Target sequence, a response regulator from the Bacteroidota/Chlorobiota group: MSKAKILIVEDDNMLCTVFEMFLEELGYEHCGTVASGEDALTHLENKQPNLILMDIHLKGKIDGIETAKLILEKYNIPIIYISGDSDVNTAIRAVLKNTYGFMTKPVYKDSLELNIEFALHKHNLINN

Starting binder sequence, a nanobody (VHH): QVQLVESGGGLVQAGGSLRLSCAASGSIDDNYIMGWYRQAPGKQRELVAAIDSEGYIYYADSVKGRFTLSRDNAKNTVYLQMNSLKPEDTAVYYCNVNVGRDYWGQGTQVTVSS

The site is largely helical. The binder's I33, in CDR1, and A50, D52, Y56 and Y58, in CDR2, gather around target F118, while binder D52 and E54 form salt bridges with target K122. The framework meets target D110 and L114, and CDR3 reaches target R93, T104 and S111. Numbering is sequential along each chain and follows no antibody scheme.

All structures and binding outcomes here are computational predictions, not experimental measurements. Each round mutates the running best, which is replaced only when predicted binding improves.

## Round 1: positions 56 and 100

Mutating Y to F at position 56 and G to L at position 100 is predicted to be harmful. Beforehand, Y56 lies against target F118, K122, L125 and I126, and G100 shares a backbone hydrogen bond with target T104. The variant cannot be placed reliably, and neither mutation can be blamed alone.

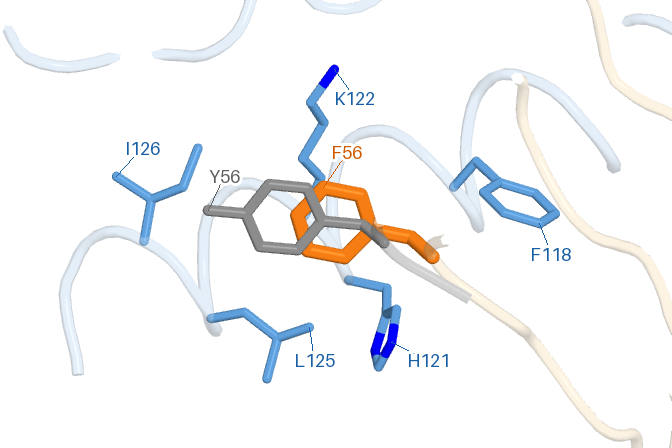
Y to F at position 56 near target F118, K122 and L125, with the old side chain gray, the new orange and target residues blue. The close-ups each come from a single predicted structure, whose polar contacts are dashed; some don't hold up in repeat predictions, and the text doesn't count them.

## Round 2: positions 33 and 100

With I to M at position 33 and G to S at position 100, predicted binding is reduced. The original residues contact target F118 and T104, respectively. No dependable complex emerges to show which contact suffers.

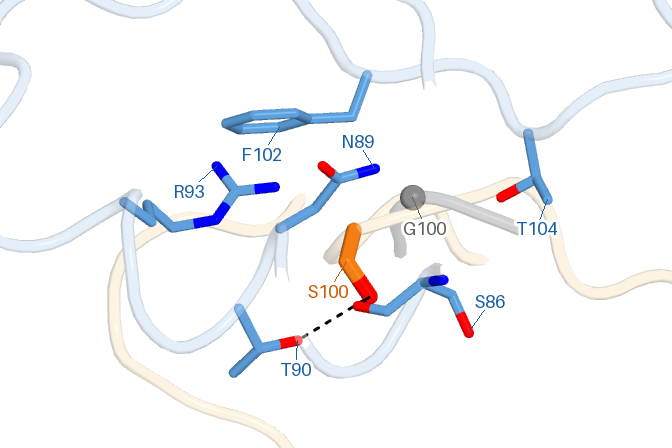
G to S at position 100, with target R93, F102 and T104.

## Round 3: positions 100 and 101

Combining G to D at position 100 with R to G at position 101 is predicted to be harmful. R101 only grazes target T104, the hydrogen-bond partner of G100. The pair makes CDR3 more negative and may reshape it, but the variant's placement is uncertain.

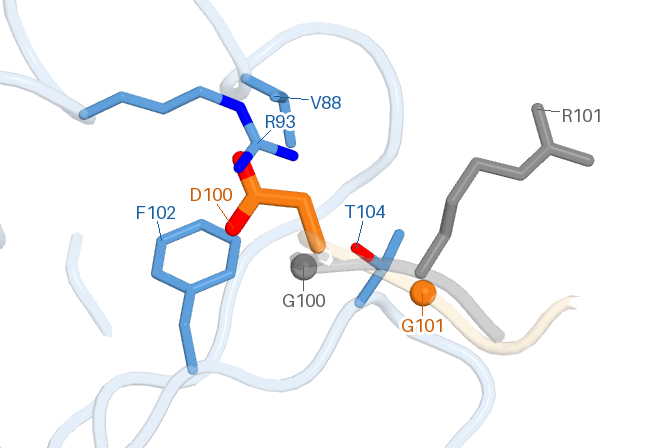
G to D at position 100 and R to G at position 101, overlaid on the earlier pose, near target F102 and T104.

## Round 4: position 56

Y to H at position 56 reduces predicted binding. No reliable pose results, but the smaller, more polar histidine plausibly suits target F118, L125 and I126 less well than tyrosine does.

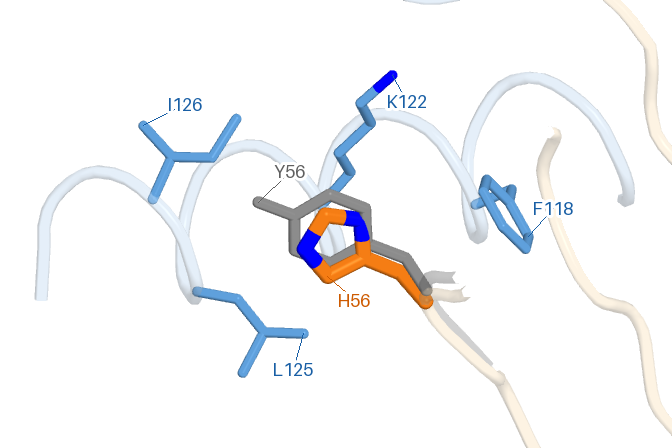
Y to H at position 56, overlaid on the earlier pose, with target F118, K122, L125 and I126.

## Round 5: position 58

Y to W at position 58 is predicted to be helpful and is carried forward. Tryptophan keeps the packing against target F118 and H121 and extends to E117, suggesting that a broader ring covers this helix better. Elsewhere, binder N31 gains a hydrogen bond to target R93 and binder N98 meets target L114, while binder D29 loses its salt bridge to R93.

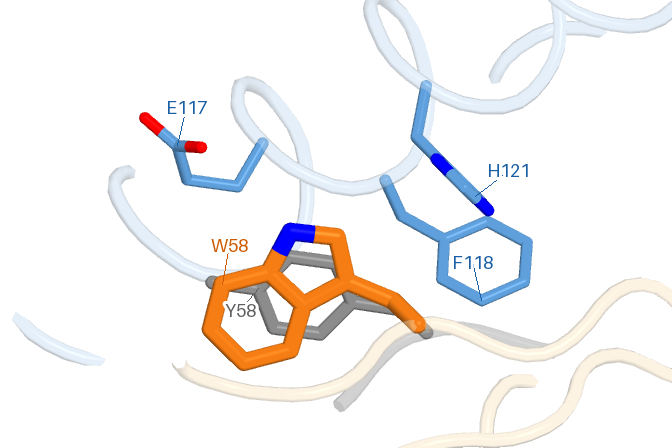
Y to W at position 58, with target E117, F118 and H121.

## Round 6: position 99

V to D at position 99 improves predicted binding and joins the running best. Valine by now only brushes target N89, and aspartate lightly touches target R93. Attraction to that arginine may contribute, although so faint a contact does not establish the cause.

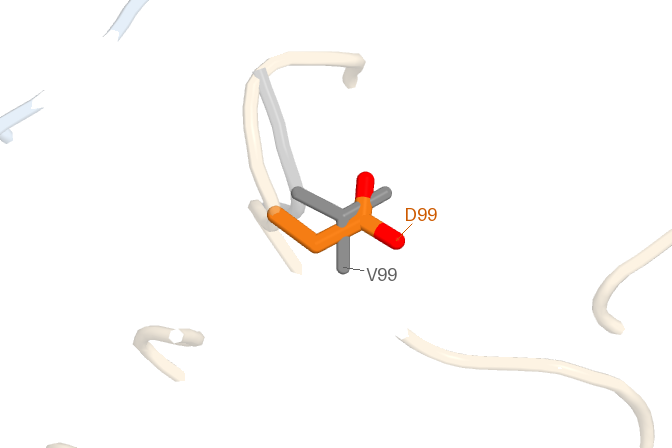
V to D at position 99, with no target residue near enough to draw.

## Round 7: positions 52 and 101

Together, D to E at position 52 and R to N at position 101 are predicted to be very harmful. D52 rests on target F118 and pairs with K122, whereas R101 skims target S86 and T104. A longer acid may fit poorly, but the variant has no trustworthy pose and the two effects cannot be separated.

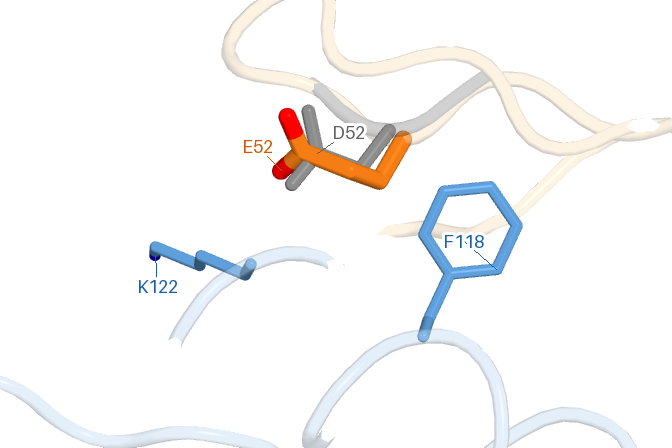
D to E at position 52, with target F118 and K122.

## Round 8: position 54

After mutation of E to W at position 54, predicted binding is greatly reduced. A salt bridge with target K122 gives way to a glancing contact, and binder N31 stops packing against target R93. Aromatic bulk appears to be a poor substitute for the charge pair.

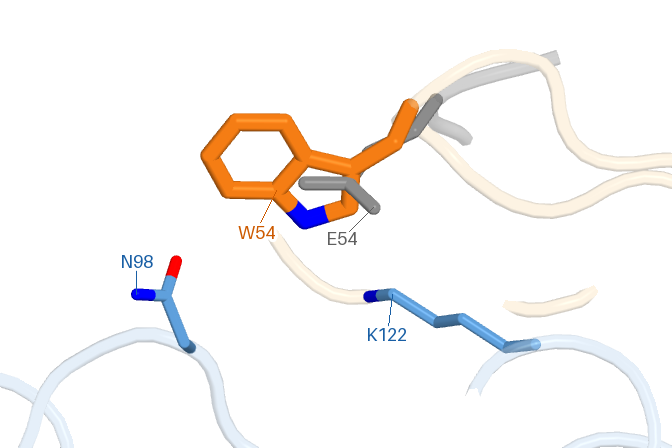
E to W at position 54, with target N98 and K122.

## Round 9: position 54

E to R at position 54 is predicted to be very harmful. The acid that pairs with target K122 becomes a base likely to repel it, and no convincing complex is found. Both substitutions here point to a need for negative charge.

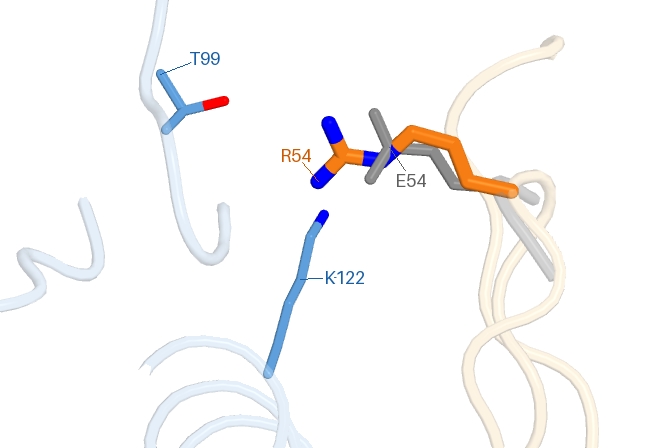
E to R at position 54, overlaid on the earlier pose, with target T99 and K122.

## Round 10: positions 29 and 100

D to S at position 29 with G to E at position 100 sharply reduces predicted binding. In the running best, D29 again forms its salt bridge with target R93, and G100 bonds to target T104. Serine cannot supply that charge, but the variant's pose is unresolved and either mutation could be responsible.

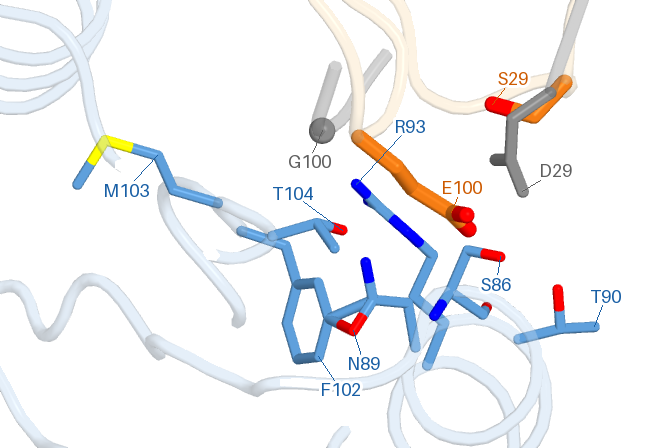
D to S at position 29 and G to E at position 100, overlaid on the earlier pose, near target R93 and T104.

## Round 11: position 33

I to G at position 33 is predicted to be harmful. Isoleucine sits against target L114 and F118, whereas glycine, in a binder now docked differently, only grazes target M14. The hydrophobic side chain probably helps fix the binder's orientation.

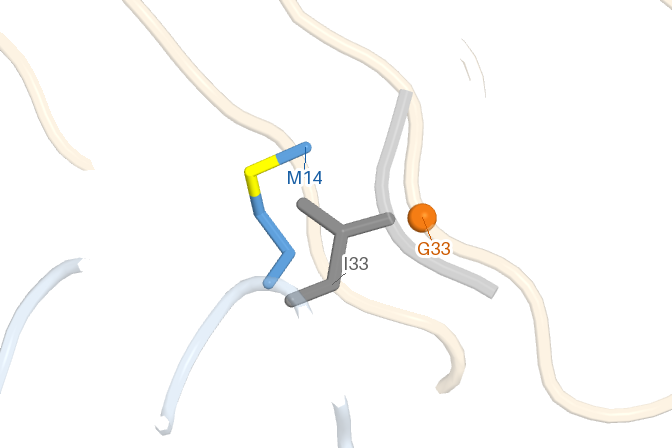
I to G at position 33, with the old binder overlaid on the new pose, near target M14.

## Round 12: position 51

With I to F at position 51, predicted binding is reduced. Both residues scarcely reach target F118, but binder I33 gains contact with target N115 and binder Y56 loses target I126. The effect may be indirect, with the larger ring displacing nearby binder residues.

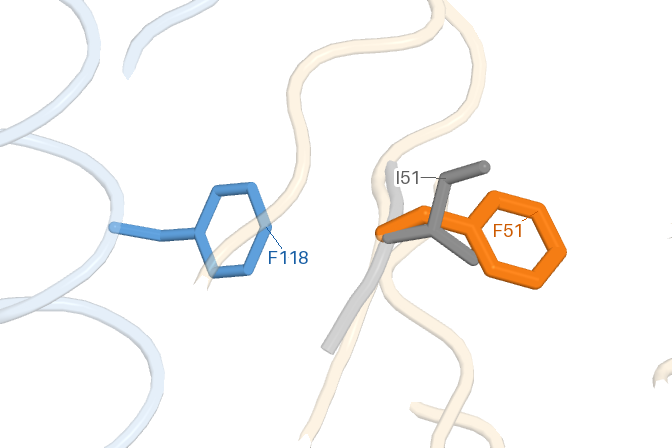
I to F at position 51, with target F118.

## Round 13: position 101

R to E at position 101 is predicted to be very harmful. Arginine only skims target S86 and T104, while glutamate packs against T104, so the contacts do not explain the loss. Repulsion from nearby target D85 is one possibility.

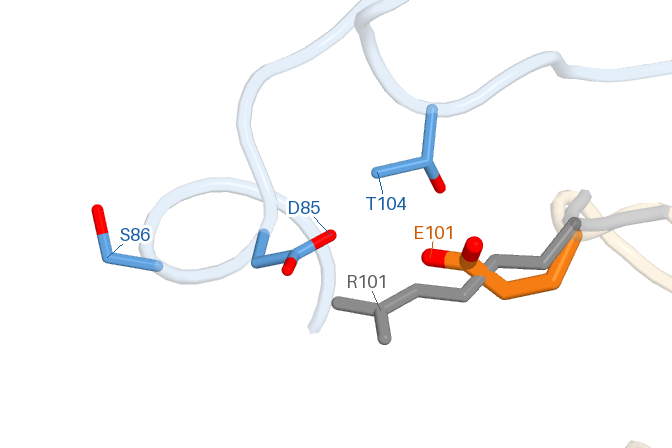
R to E at position 101, with target D85, S86 and T104.

## Round 14: positions 30 and 102

D to N at position 30 and D to E at position 102 improve predicted binding, and both are kept. Neither residue at position 30 contacts the target consistently. D102 at this stage only brushes target Y108 and S111, whereas E102 packs against Y108 and hydrogen-bonds to both the backbone and side chain of S111. The extra reach may matter, although its effect is not isolated.

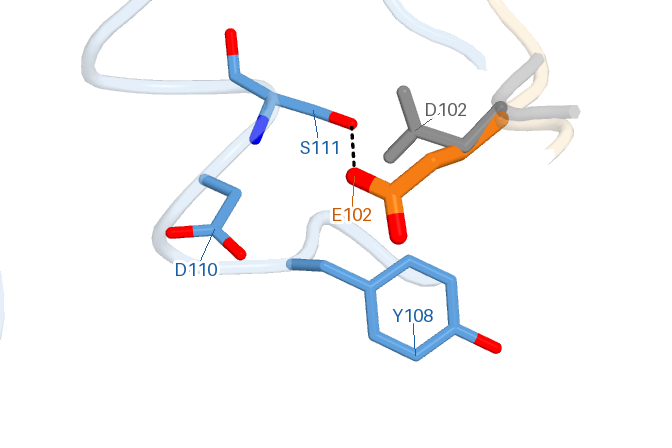
D to E at position 102, with target Y108, D110 and S111.

## Round 15: position 33

I to M at position 33, now on its own, greatly reduces predicted binding. Isoleucine packs against target L114 and F118, while the methionine variant cannot be docked with confidence. Taken with the glycine result, this suggests that a branched shape matters as well as hydrophobicity.

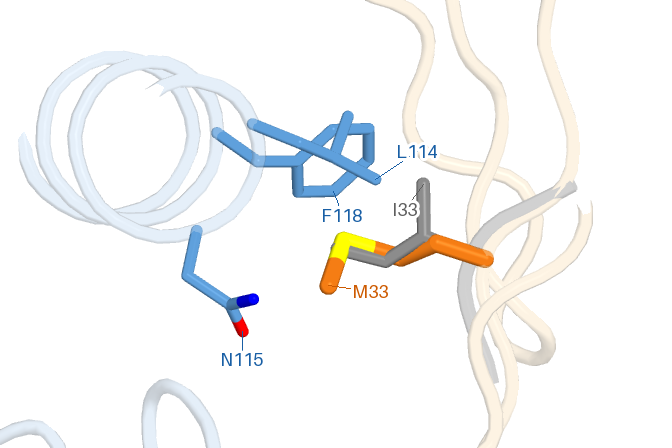
I to M at position 33, with target L114, N115 and F118.

## Round 16: positions 56 and 100

Y to E at position 56 with G to Y at position 100 is predicted to be very harmful. Y56 packs against target K122 and L125, which E56 only grazes. Y100 keeps a backbone hydrogen bond to target T104 and adds contact with F102. A charge may be unwelcome on the largely hydrophobic patch facing position 56, but either mutation could account for the loss.

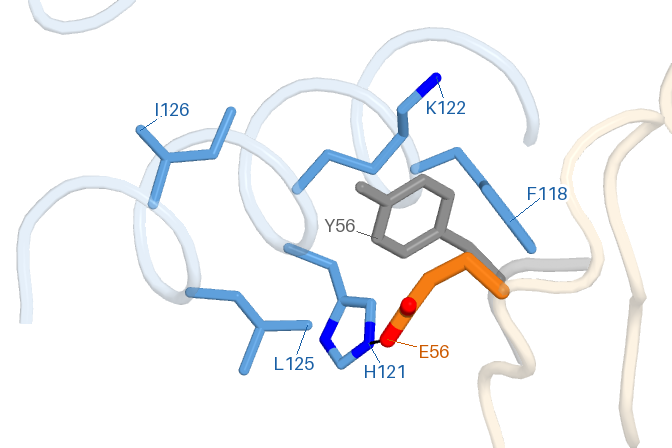
Y to E at position 56, with target F118, H121, K122 and L125.

## Round 17: position 57

I to A at position 57 reduces predicted binding. The backbone hydrogen bond to target H121 persists, leaving the result unexplained by contacts. Isoleucine may help stabilize the local strand.

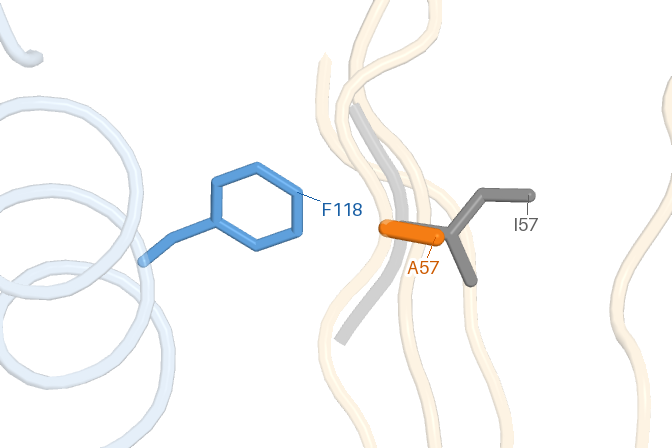
I to A at position 57, with target F118.

## Round 18: positions 50 and 56

A to V at position 50 and Y to L at position 56 are predicted to be helpful, and both are retained. V50 adds target L114 to the existing F118 contact, and L56 adds target F118 and H121 to K122 and L125. Broader hydrophobic packing seems to outweigh the loss of the salt bridge between binder D52 and target K122, though neither mutation can be credited alone.

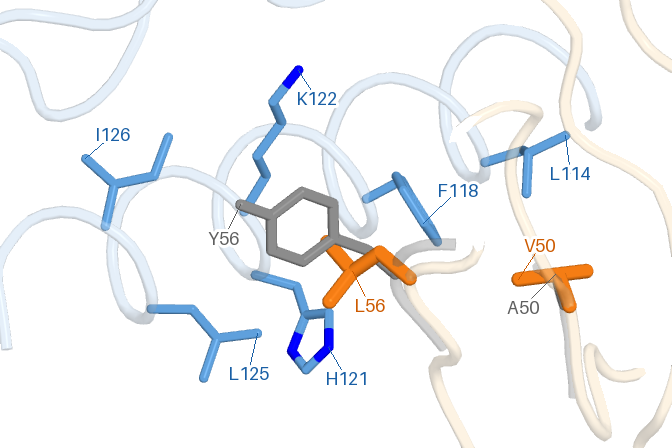
A to V at position 50 and Y to L at position 56, with target L114, F118, H121 and L125.

## The final design

The overall best design is the product of round 18: QVQLVESGGGLVQAGGSLRLSCAASGSIDNNYIMGWYRQAPGKQRELVAVIDSEGLIWYADSVKGRFTLSRDNAKNTVYLQMNSLKPEDTAVYYCNVNDGREYWGQGTQVTVSS

It differs from the start by carrying N30, V50, L56, W58, D99 and E102. Its predicted binding is greatly improved, and its interface is modelled with confidence.

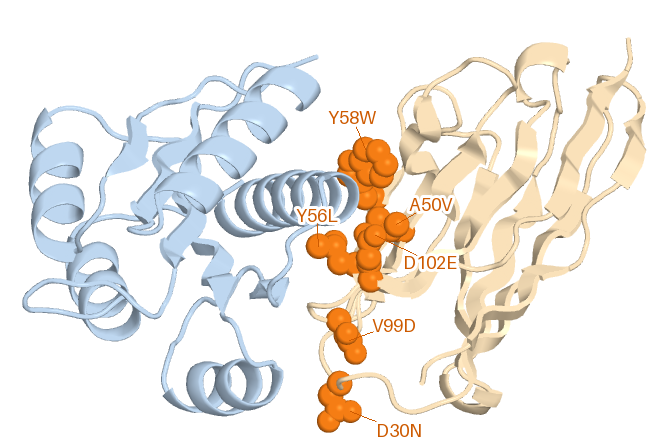
The final complex, with the target pale blue, the binder pale orange and side chains that differ from the start as orange spheres.

## What this target wants

The predictions favor hydrophobic coverage of target L114, F118, H121 and L125. The binder provides it with branched I33, the broad ring of W58 and the aliphatic pair V50 and L56, supported by framework L47.

Around this core, they favor complementary polar groups, most clearly an acid at binder position 54 facing target K122. Binder D29 and N31 engage target R93, with an acid also favored at position 99, and binder Y37 and R45 hold target D110. In CDR3, G100 bonds to target T104, R101 to target S86, and N98 and E102 to target S111.

The predictions argue against glycine or methionine at binder position 33, phenylalanine at 51, loss of the acid at 54, histidine at 56, alanine at 57 and glutamate at 101. Glycine is also the safer choice at position 100, since every design replacing it has reduced predicted binding, although each carries a second mutation.